Side-chain requirements for a nanobody against an Aquitalea SmpA/OmlA domain protein

A binder at this site must cover exposed tyrosines and small side chains on a set of strands while also accommodating nearby arginines and an aspartate-bearing loop. Burying nonpolar surface is generally favorable, but any polar group that loses its water in the process needs a new partner. The target is a lipoprotein SmpA/OmlA domain-containing protein from Aquitalea, possibly one domain of it, and the binder is a 117-residue nanobody. However plausible they seem, all structures and binding effects described here are computed rather than measured.

Target sequence: MKILLPALAGLLLSSLLQADPLPFEQFMHLHRDMSASELQQIAGKPDYVRKDPSGNGDTELYWLGDIDLPYTTVITLHQGQISQIQRSKRL

Starting nanobody: QVQLVESGGGLVQPGGSLRLSCAASRSRRVLLLMGWYRQAPGKERESVASHLILSSPEYADSVKGRFTISRDNAKNTVYLQMNSLKPEDTAVYYCTTFDPRRDTYSWGQGTQVTVSS

This is the structural model for those sequences.
């Protein structure tokens, strides 16, 4: 009974928290040709996904910066693998 | 809640130029998408220009080559440089941004642009 209540409280708390920008420690493990599933395991859910912006089957994944960590990271997936990594200091 | 304030509209002769500004306030997070829409009398609101962060700007065909969108992310401000203005550009111009975490758009109050002799 008490175990179920803390788990529910933890889920509600995590859904109320604003997602954090991608920390440097997680970012430094990313590399070209990494799979999308491996990327998700390291970086978690992106803030925004843009599918097929150029018509070549690419997907762009966005982790936005904020005032506390002002780095925005954009990962491009090509055929399910990281093809491009961009990280820039933006406010 | 993000607040957007447009400025820079006015009356200009055909062939003239105007620069619109849109300042965003009260955002702790980098704004993903900032853009400009316009609405002429009796017409539906249409996209003019948009800028997704870290990407190339996109433009409506009717303004390509004449309008340039730019951002100053340090100021959370987006600009629309409008050159070679035509009477067909007469409209109220609205600034907008999209918050992907709330899945909501925010809109400014609009600024009037009138291109007339």
């Amino acid at each position: 009974m008490k175990i179920l209540l803390p788990a529910l409280a933890g889920l509600l708390l995590s859904s109320l928290l604003q997602a954090d920008p991608l920390p440097f420690e997680q970012f430094m493990h990313l590399h070209r040709d990494m799979s999308a599933s491996e990327l998700q395991q390291i970086a978690g859910k992106p803030d925004y996904v843009r599918k097929d912006p150029s018509g070549n089957g690419d997907t762009e994944l966005y982790w936005l910066g904020d005032i506390d960590l002002p780095y925005t990271t954009v990962i491009t997936l090509h055929q399910g693998q990281i093809s491009q990594i961009q990280r820039s200091k933006r406010l | 809640q993000v607040q957007l304030v447009e400025s820079g509209g006015g009356l200009v002769q055909p062939g003239g130029s105007l620069r619109l500004s849109c300042a965003a306030s009260r955002s702790r997070r980098v704004l993903l998408l900032m853009g400009w829409y316009r609405q002429a009398p009796g017409k539906e609101r249409e996209s003019v220009a948009s800028h997704l962060i870290l990407s190339s700007p996109e433009y409506a065909d009717s303004v390509k080559g004449r309008f340039t969108i730019s951002r100053d992310n340090a100021k959370n401000t987006v600009y629309l440089q409008m050159n070679s203005l035509k009477p067909e550009d007469t409209a109220v111009y609205y600034c907008t941004t999209f918050d992907p975490r709330r899945d909501t758009y925010s809109w400014g109050q609009g600024t009037q642009v009138t291109v007339s002799s």

Numbering is sequential along each chain and follows no antibody scheme. At the start, the binder's CDR1 runs along the target loop from L64 to D68, CDR2 lies across the strands around target Y62, and CDR3 reaches target D47 and Y48. Every swap is in the binder, and each mutant is compared with the parent sequence, meaning the best design so far.

1. L32M, in CDR1, is computed to be unfavorable. The leucine rests against target Y48, Y62 and L64, whereas the mutant cannot be placed on the target reliably. Methionine is similarly nonpolar but more flexible, and without a dependable structure the cause of the loss remains open. The parent sequence is unchanged.

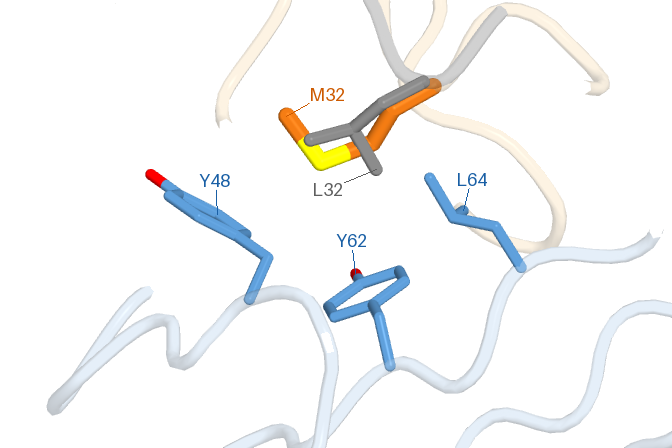
L32M beside target Y48, Y62 and L64, with the old side chain in gray, the new one in orange and target residues in blue. In every panel, a dashed line is a polar contact in that particular model; the text follows the consensus of the predictions, so the two can differ.

2. L54A, in CDR2, leaves predicted binding about the same. Leucine covers target T72, V74, S88 and R90, while alanine only grazes V74 and L91. Binder S55 gains a hydrogen bond to target R50, and binder V30 and F98 lose packing on target L91 and Y48, respectively. The gain may offset the losses, and the swap is not kept.

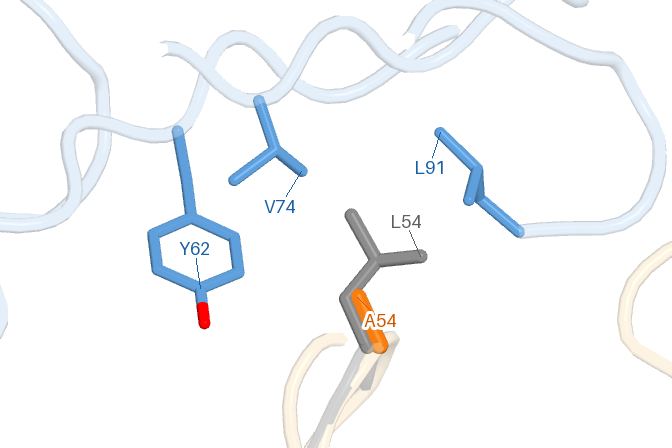
L54A near target Y62, V74 and L91, with the old binder laid onto the new pose.

3. R28I with R29D, both in CDR1, is predicted to diminish binding greatly. In the parent sequence, R28 forms a salt bridge with target D68, and R29 pairs with target D47 and D66. The mutant has no trustworthy pose. Removing both positive charges and adding a carboxylate beside an acidic loop probably causes repulsion, though neither swap can be blamed separately. Both are dropped.

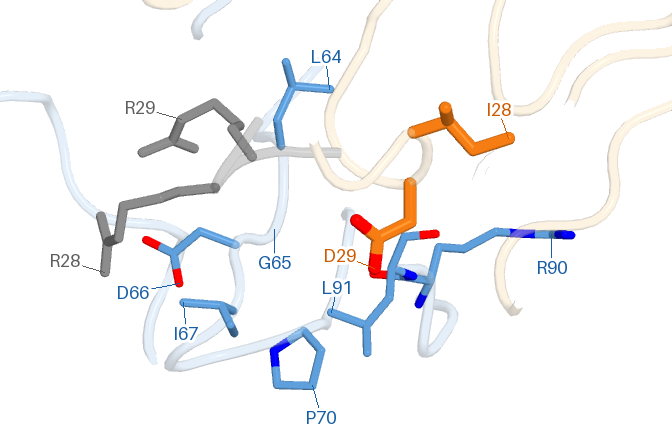
R28I and R29D laid onto the earlier design's pose, near target L64, G65, D66 and I67.

4. L52W, in CDR2, gives a better predicted binder. Tryptophan lies against the same target residues as leucine did: Y48, R50 and Y62. Its broad indole plausibly covers these rings and the flat guanidinium group more fully. Nearby, binder I53 gains contact with target T72, and binder L54 gains a backbone hydrogen bond to target Q86. This mutant becomes the parent sequence.

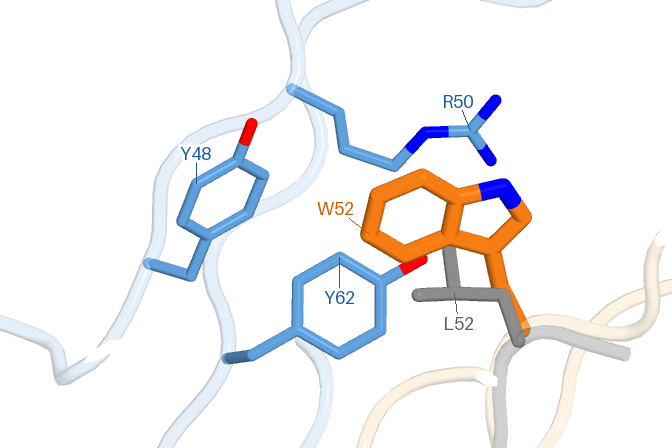
L52W against target Y48, R50 and Y62.

5. L54N is expected to hurt binding severely. The leucine sits on target T72, V74, Q86 and S88, and no reliable arrangement emerges for asparagine. An amide may be costly to strip of water on this partly nonpolar patch, a cost that alanine would not incur. Leucine stays.

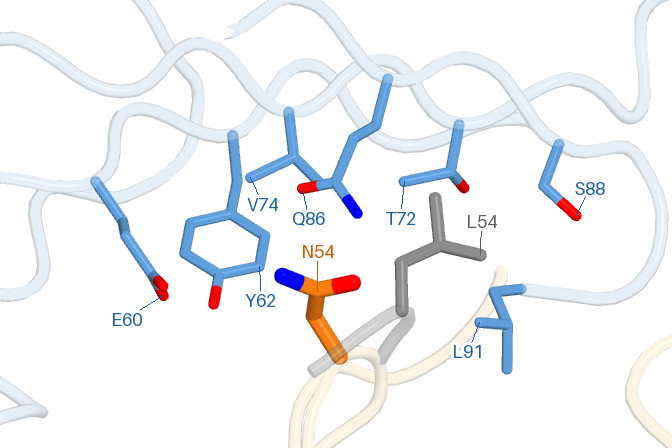
L54N with target T72, V74, Q86, S88 and their neighbors.

6. W52F makes the nanobody much less likely to bind, by the model. Phenylalanine still meets target Y48, R50 and Y62. However, binder L54 loses its contact with target T72 and its backbone bond to Q86, and binder S55 loses its hydrogen bond to target Y62. An aromatic ring alone seems insufficient, and the larger indole, which is retained, may help seat the rest of CDR2.

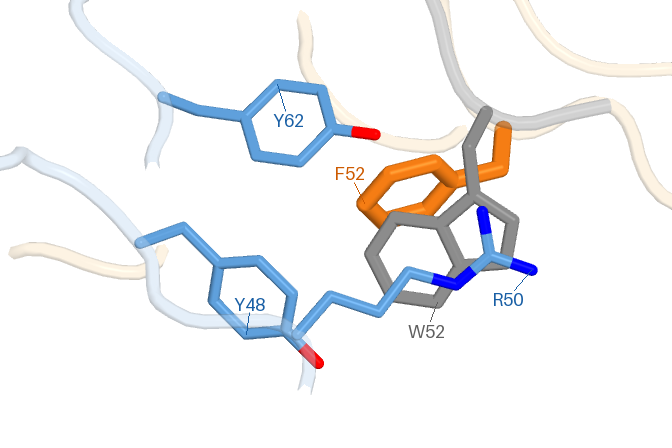
W52F against target Y48, R50 and Y62.

7. S55D, in CDR2, is computed to be strongly unfavorable. The serine hydrogen-bonds to target Y62, while the placement of the aspartate mutant is uncertain. A carboxylate cannot donate a hydrogen bond as a hydroxyl can, and it may also be repelled by target E60. The swap is discarded.

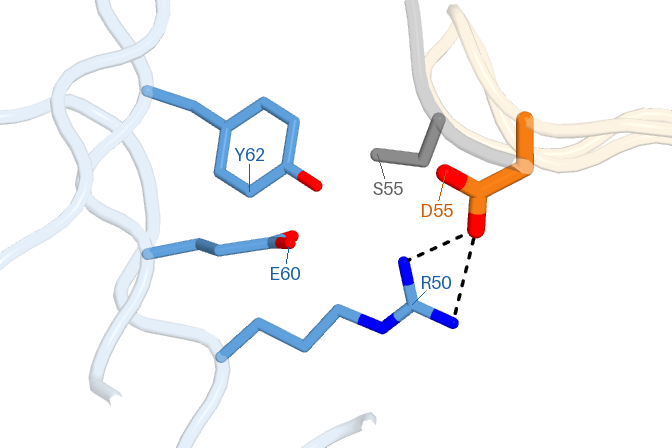
S55D near target R50, E60 and Y62.

8. R28K yields a poorer predicted binder. Lysine preserves the main-chain hydrogen bond with target I67, but loses arginine's packing on that residue and its salt bridge with target D68. Positive charge therefore appears to need the reach and shape of a guanidinium group here. Arginine remains.

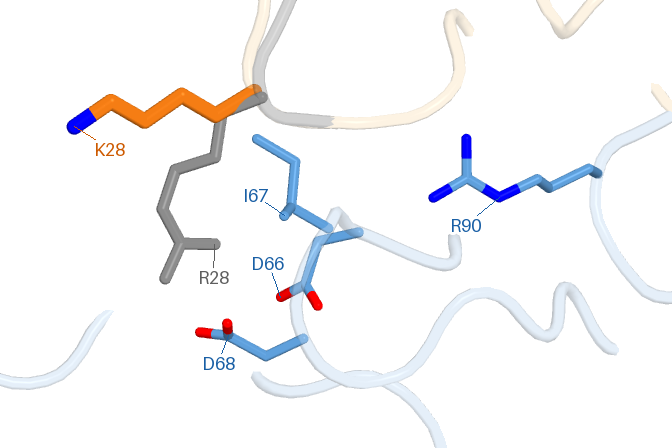
R28K beside target D66, I67, D68 and R90.

9. L54W is predicted to diminish binding. The pose shifts, and the new tryptophan leaves leucine's patch around target V74 for target Y48, R50 and Y62. Binder W52 loses its contacts with target Y48 and R50, and binder L32 loses target Y62. The two tryptophans seem to compete for one surface, and new hydrogen bonds from binder R29 and N73 to the target backbone apparently do not compensate. The parent sequence stands.

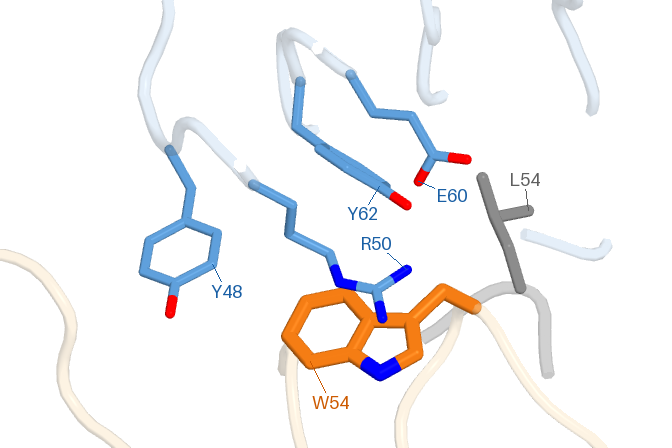
L54W near target Y48, R50, E60 and Y62, with the old binder laid onto the new pose.

10. I53T in CDR2, together with P100F in CDR3, is expected to hurt. Threonine keeps isoleucine's contact with target Y62, gives up T72 and hydrogen-bonds to R90, which binder N73 now also touches. Phenylalanine adds target D47 to proline's contacts with Y48 and L64. These added contacts bring no net benefit, and the two effects cannot be separated. Neither swap is kept.

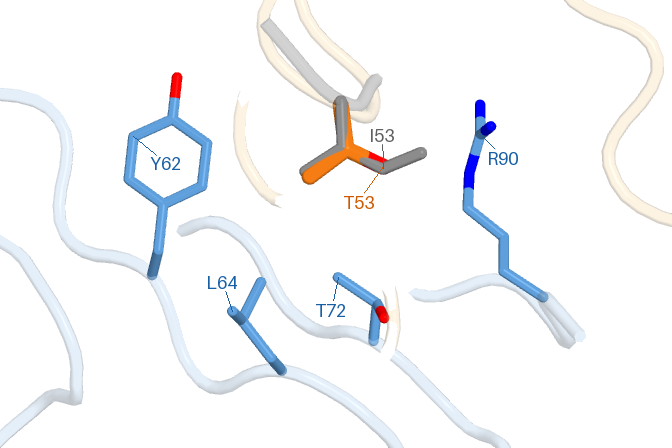
I53T near target Y62, L64, T72 and R90.

11. I53V is predicted to boost binding. Valine touches target Y62 and T72 just as isoleucine does, so the contacts do not explain the gain. One possibility is that a side chain shorter by one carbon, but still branched and nonpolar, fits with less strain. V53 joins W52 in the parent sequence.

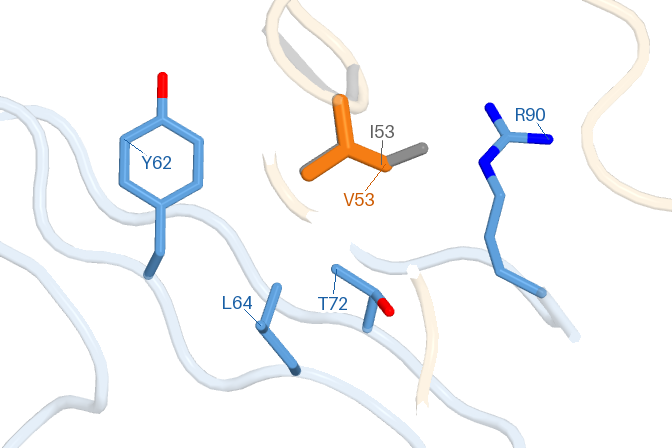
I53V near target Y62, L64, T72 and R90.

12. W52I is computed to be unfavorable. In the current parent sequence, tryptophan lies on target Y48 and R50, whereas isoleucine meets R50 and Y62. Binder S55 gains a hydrogen bond to target R50, but binder L54 loses both its packing and its backbone bond with target Q86. This again suggests that the indole supports neighboring contacts, and W52 is retained.

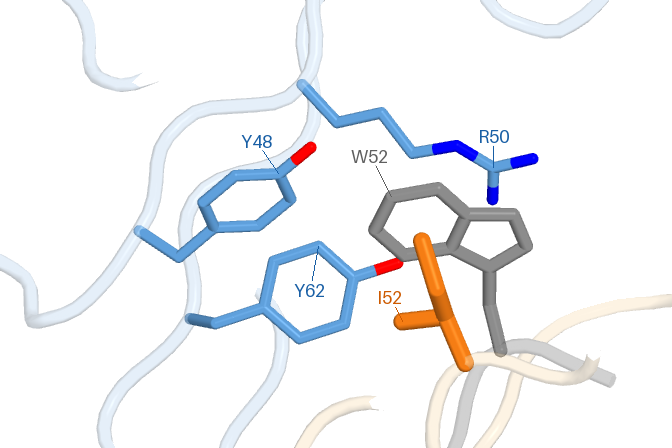
W52I against target Y48, R50 and Y62.

13. R29N produces a much poorer predicted binder. The arginine at this stage rests against target D66, while asparagine only brushes G65 and D66. Binder R28 also loses its salt bridge with target D68, although binder S55 gains a hydrogen bond to target E60. A long, positive side chain may help hold CDR1 against the acidic loop. The swap is set aside.

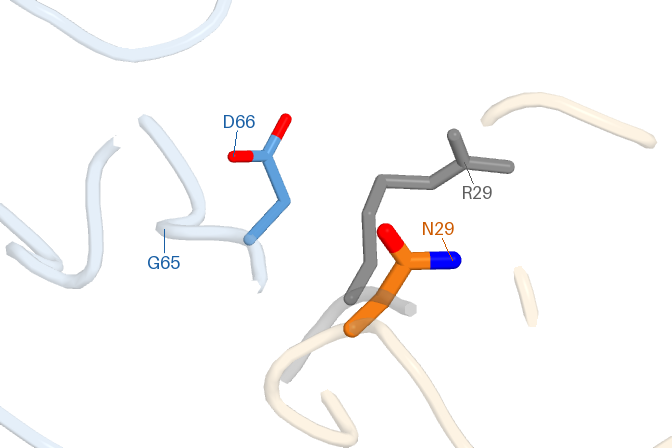
R29N beside target G65 and D66.

14. L54E is expected to hurt binding greatly. Glutamate keeps the contact with target V74 and the backbone bond to Q86, and adds a hydrogen bond to S88 and a salt bridge with R90. Binder S55 also bonds to target E60. Packing on target T72, Q86 and S88 is lost, however, and the new bonds probably fail to repay the cost of partly burying a charge. The parent sequence keeps leucine.

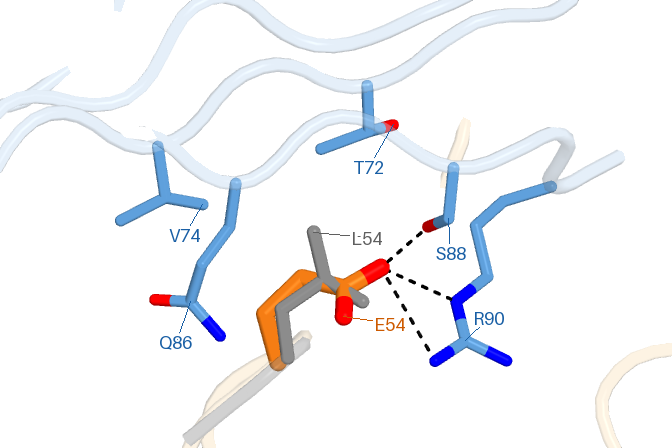
L54E among target T72, V74, Q86, S88 and R90.

15. L54I leaves the design far less likely to bind, by the model. Isoleucine still touches target T72, V74 and Q86, but loses S88 and the backbone bond to Q86, while binder S55 gains a bond to target E60. Because the two isomers are similarly nonpolar, shape is the likelier cause: branching next to the backbone may disturb the loop. The swap is not adopted.

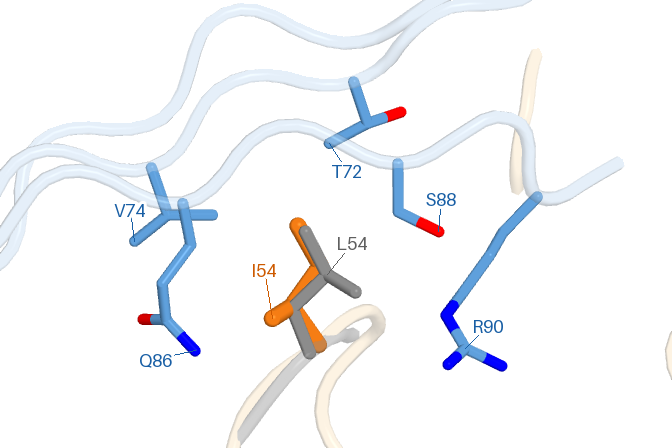
L54I among target T72, V74, Q86, S88 and R90.

16. L31P with L32M, both in CDR1, is computed to be highly unfavorable. Position 31 has no stable target contact before or after, and methionine keeps leucine's contacts with target Y48, Y62 and L64. The contacts thus offer no explanation. Proline could distort the loop by restricting its backbone, but its effect is not isolated. Both swaps are dropped.

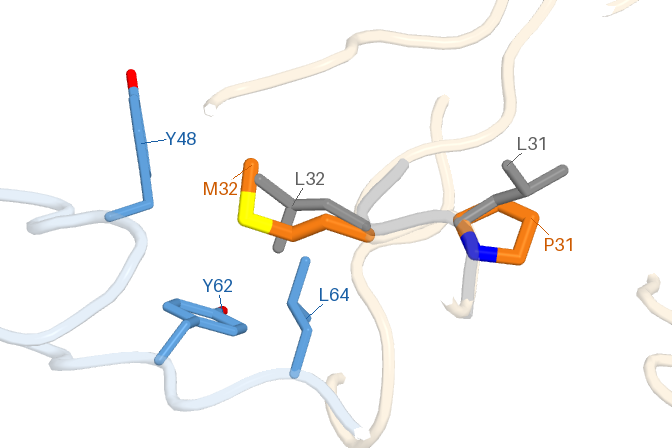
L31P and L32M with target Y48, Y62 and L64.

17. L32M with the CDR2 swap E58Q is predicted to diminish binding. Position 32 keeps the same partners. Glutamine replaces the salt bridge to target R50 with hydrogen bonds to that residue and to the backbone of target P53. Binder W52 gains contact with target Y62, and binder P100 with target D47. The lost charge pair may matter, although methionine could also contribute. The parent sequence is unchanged.

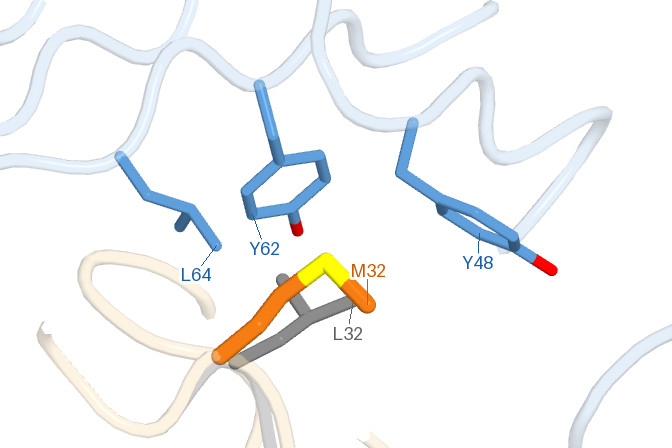
L32M against target Y48, Y62 and L64.

18. L32M with the CDR2 swap S50G is expected to help. Methionine again covers target Y48, Y62 and L64, and binder position 50 makes no lasting target contact as either residue. The pose shifts: binder W52 gains target Y62, and binder S55 trades its hydrogen bond to Y62 for bonds to target R50 and E60. Glycine may let CDR2 settle differently, but S50G is not tested alone, so the gain belongs to the pair. Both swaps are carried forward.

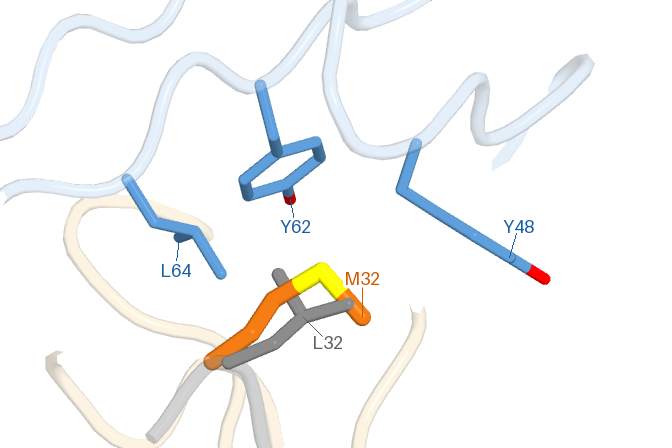
L32M beside target Y48, Y62 and L64.

19. R101Y, in CDR3, gives a far poorer predicted binder. The arginine only skims target Q18, A19 and D47, whereas tyrosine hydrogen-bonds to D47 and lies against D47 and L64. Elsewhere, binder S55 loses its bonds to target R50 and E60, and binder P100 loses target L64. The closer local fit may come at the expense of the wider interface, and it removes a positive charge near an aspartate. Arginine is kept.

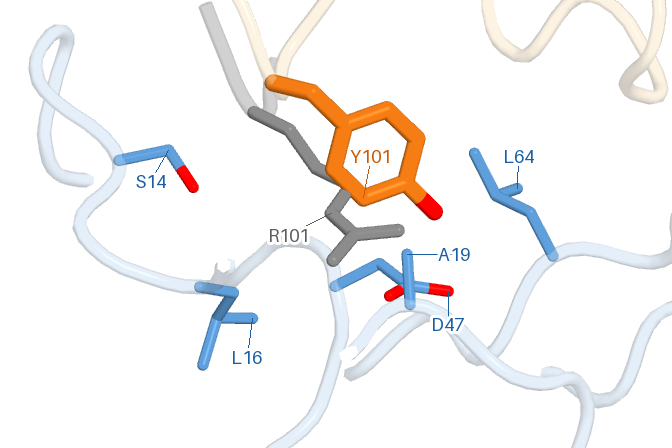
R101Y near target A19, D47 and L64, with the old binder laid onto the new pose.

The best design overall is mutant 18, which differs from the start by L32M, S50G, L52W and I53V. It is a far better predicted binder than the starting nanobody, and its interface is modelled with confidence.

Final sequence: QVQLVESGGGLVQPGGSLRLSCAASRSRRVLMLMGWYRQAPGKERESVAGHWVLSSPEYADSVKGRFTISRDNAKNTVYLQMNSLKPEDTAVYYCTTFDPRRDTYSWGQGTQVTVSS

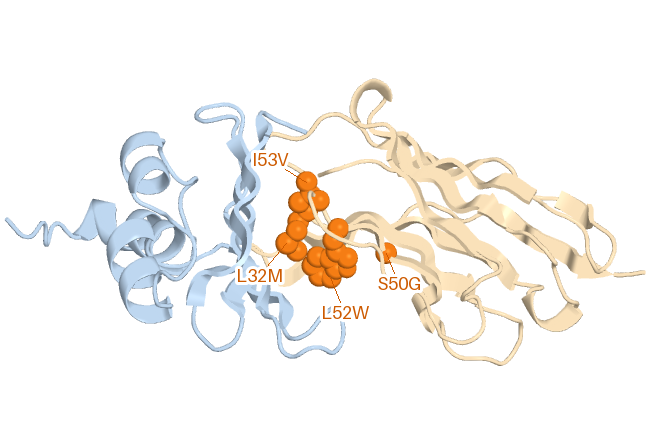
The whole final complex, with the target in pale blue, the binder in pale orange and the side chains that differ from the start as orange spheres.

Taken together, the predictions favor a binder that covers target Y48, R50 and Y62 with tryptophan at position 52, in preference to leucine, isoleucine or phenylalanine. Binder M32, F98 and P100 complete the packing around target Y48, although methionine is favorable only in combination with glycine at binder position 50. Position 53 is best served by the compact, nonpolar valine. At position 54, leucine suits the patch formed by target T72, V74, Q86 and S88. Alanine is tolerated there in the starting design, but asparagine, glutamate, isoleucine and tryptophan are all disfavored.

Around this center, the predictions favor arginines at binder positions 28, 29 and 101, near the target's aspartates, with the main chain of binder R28 and V30 bonded to the target loop. They also favor serine over aspartate at position 55, and the best design retains binder E58 opposite target R50. The changes to avoid are those that replace these arginines, add acids at positions 54 or 55, or gain a local contact while unseating the rest of CDR2.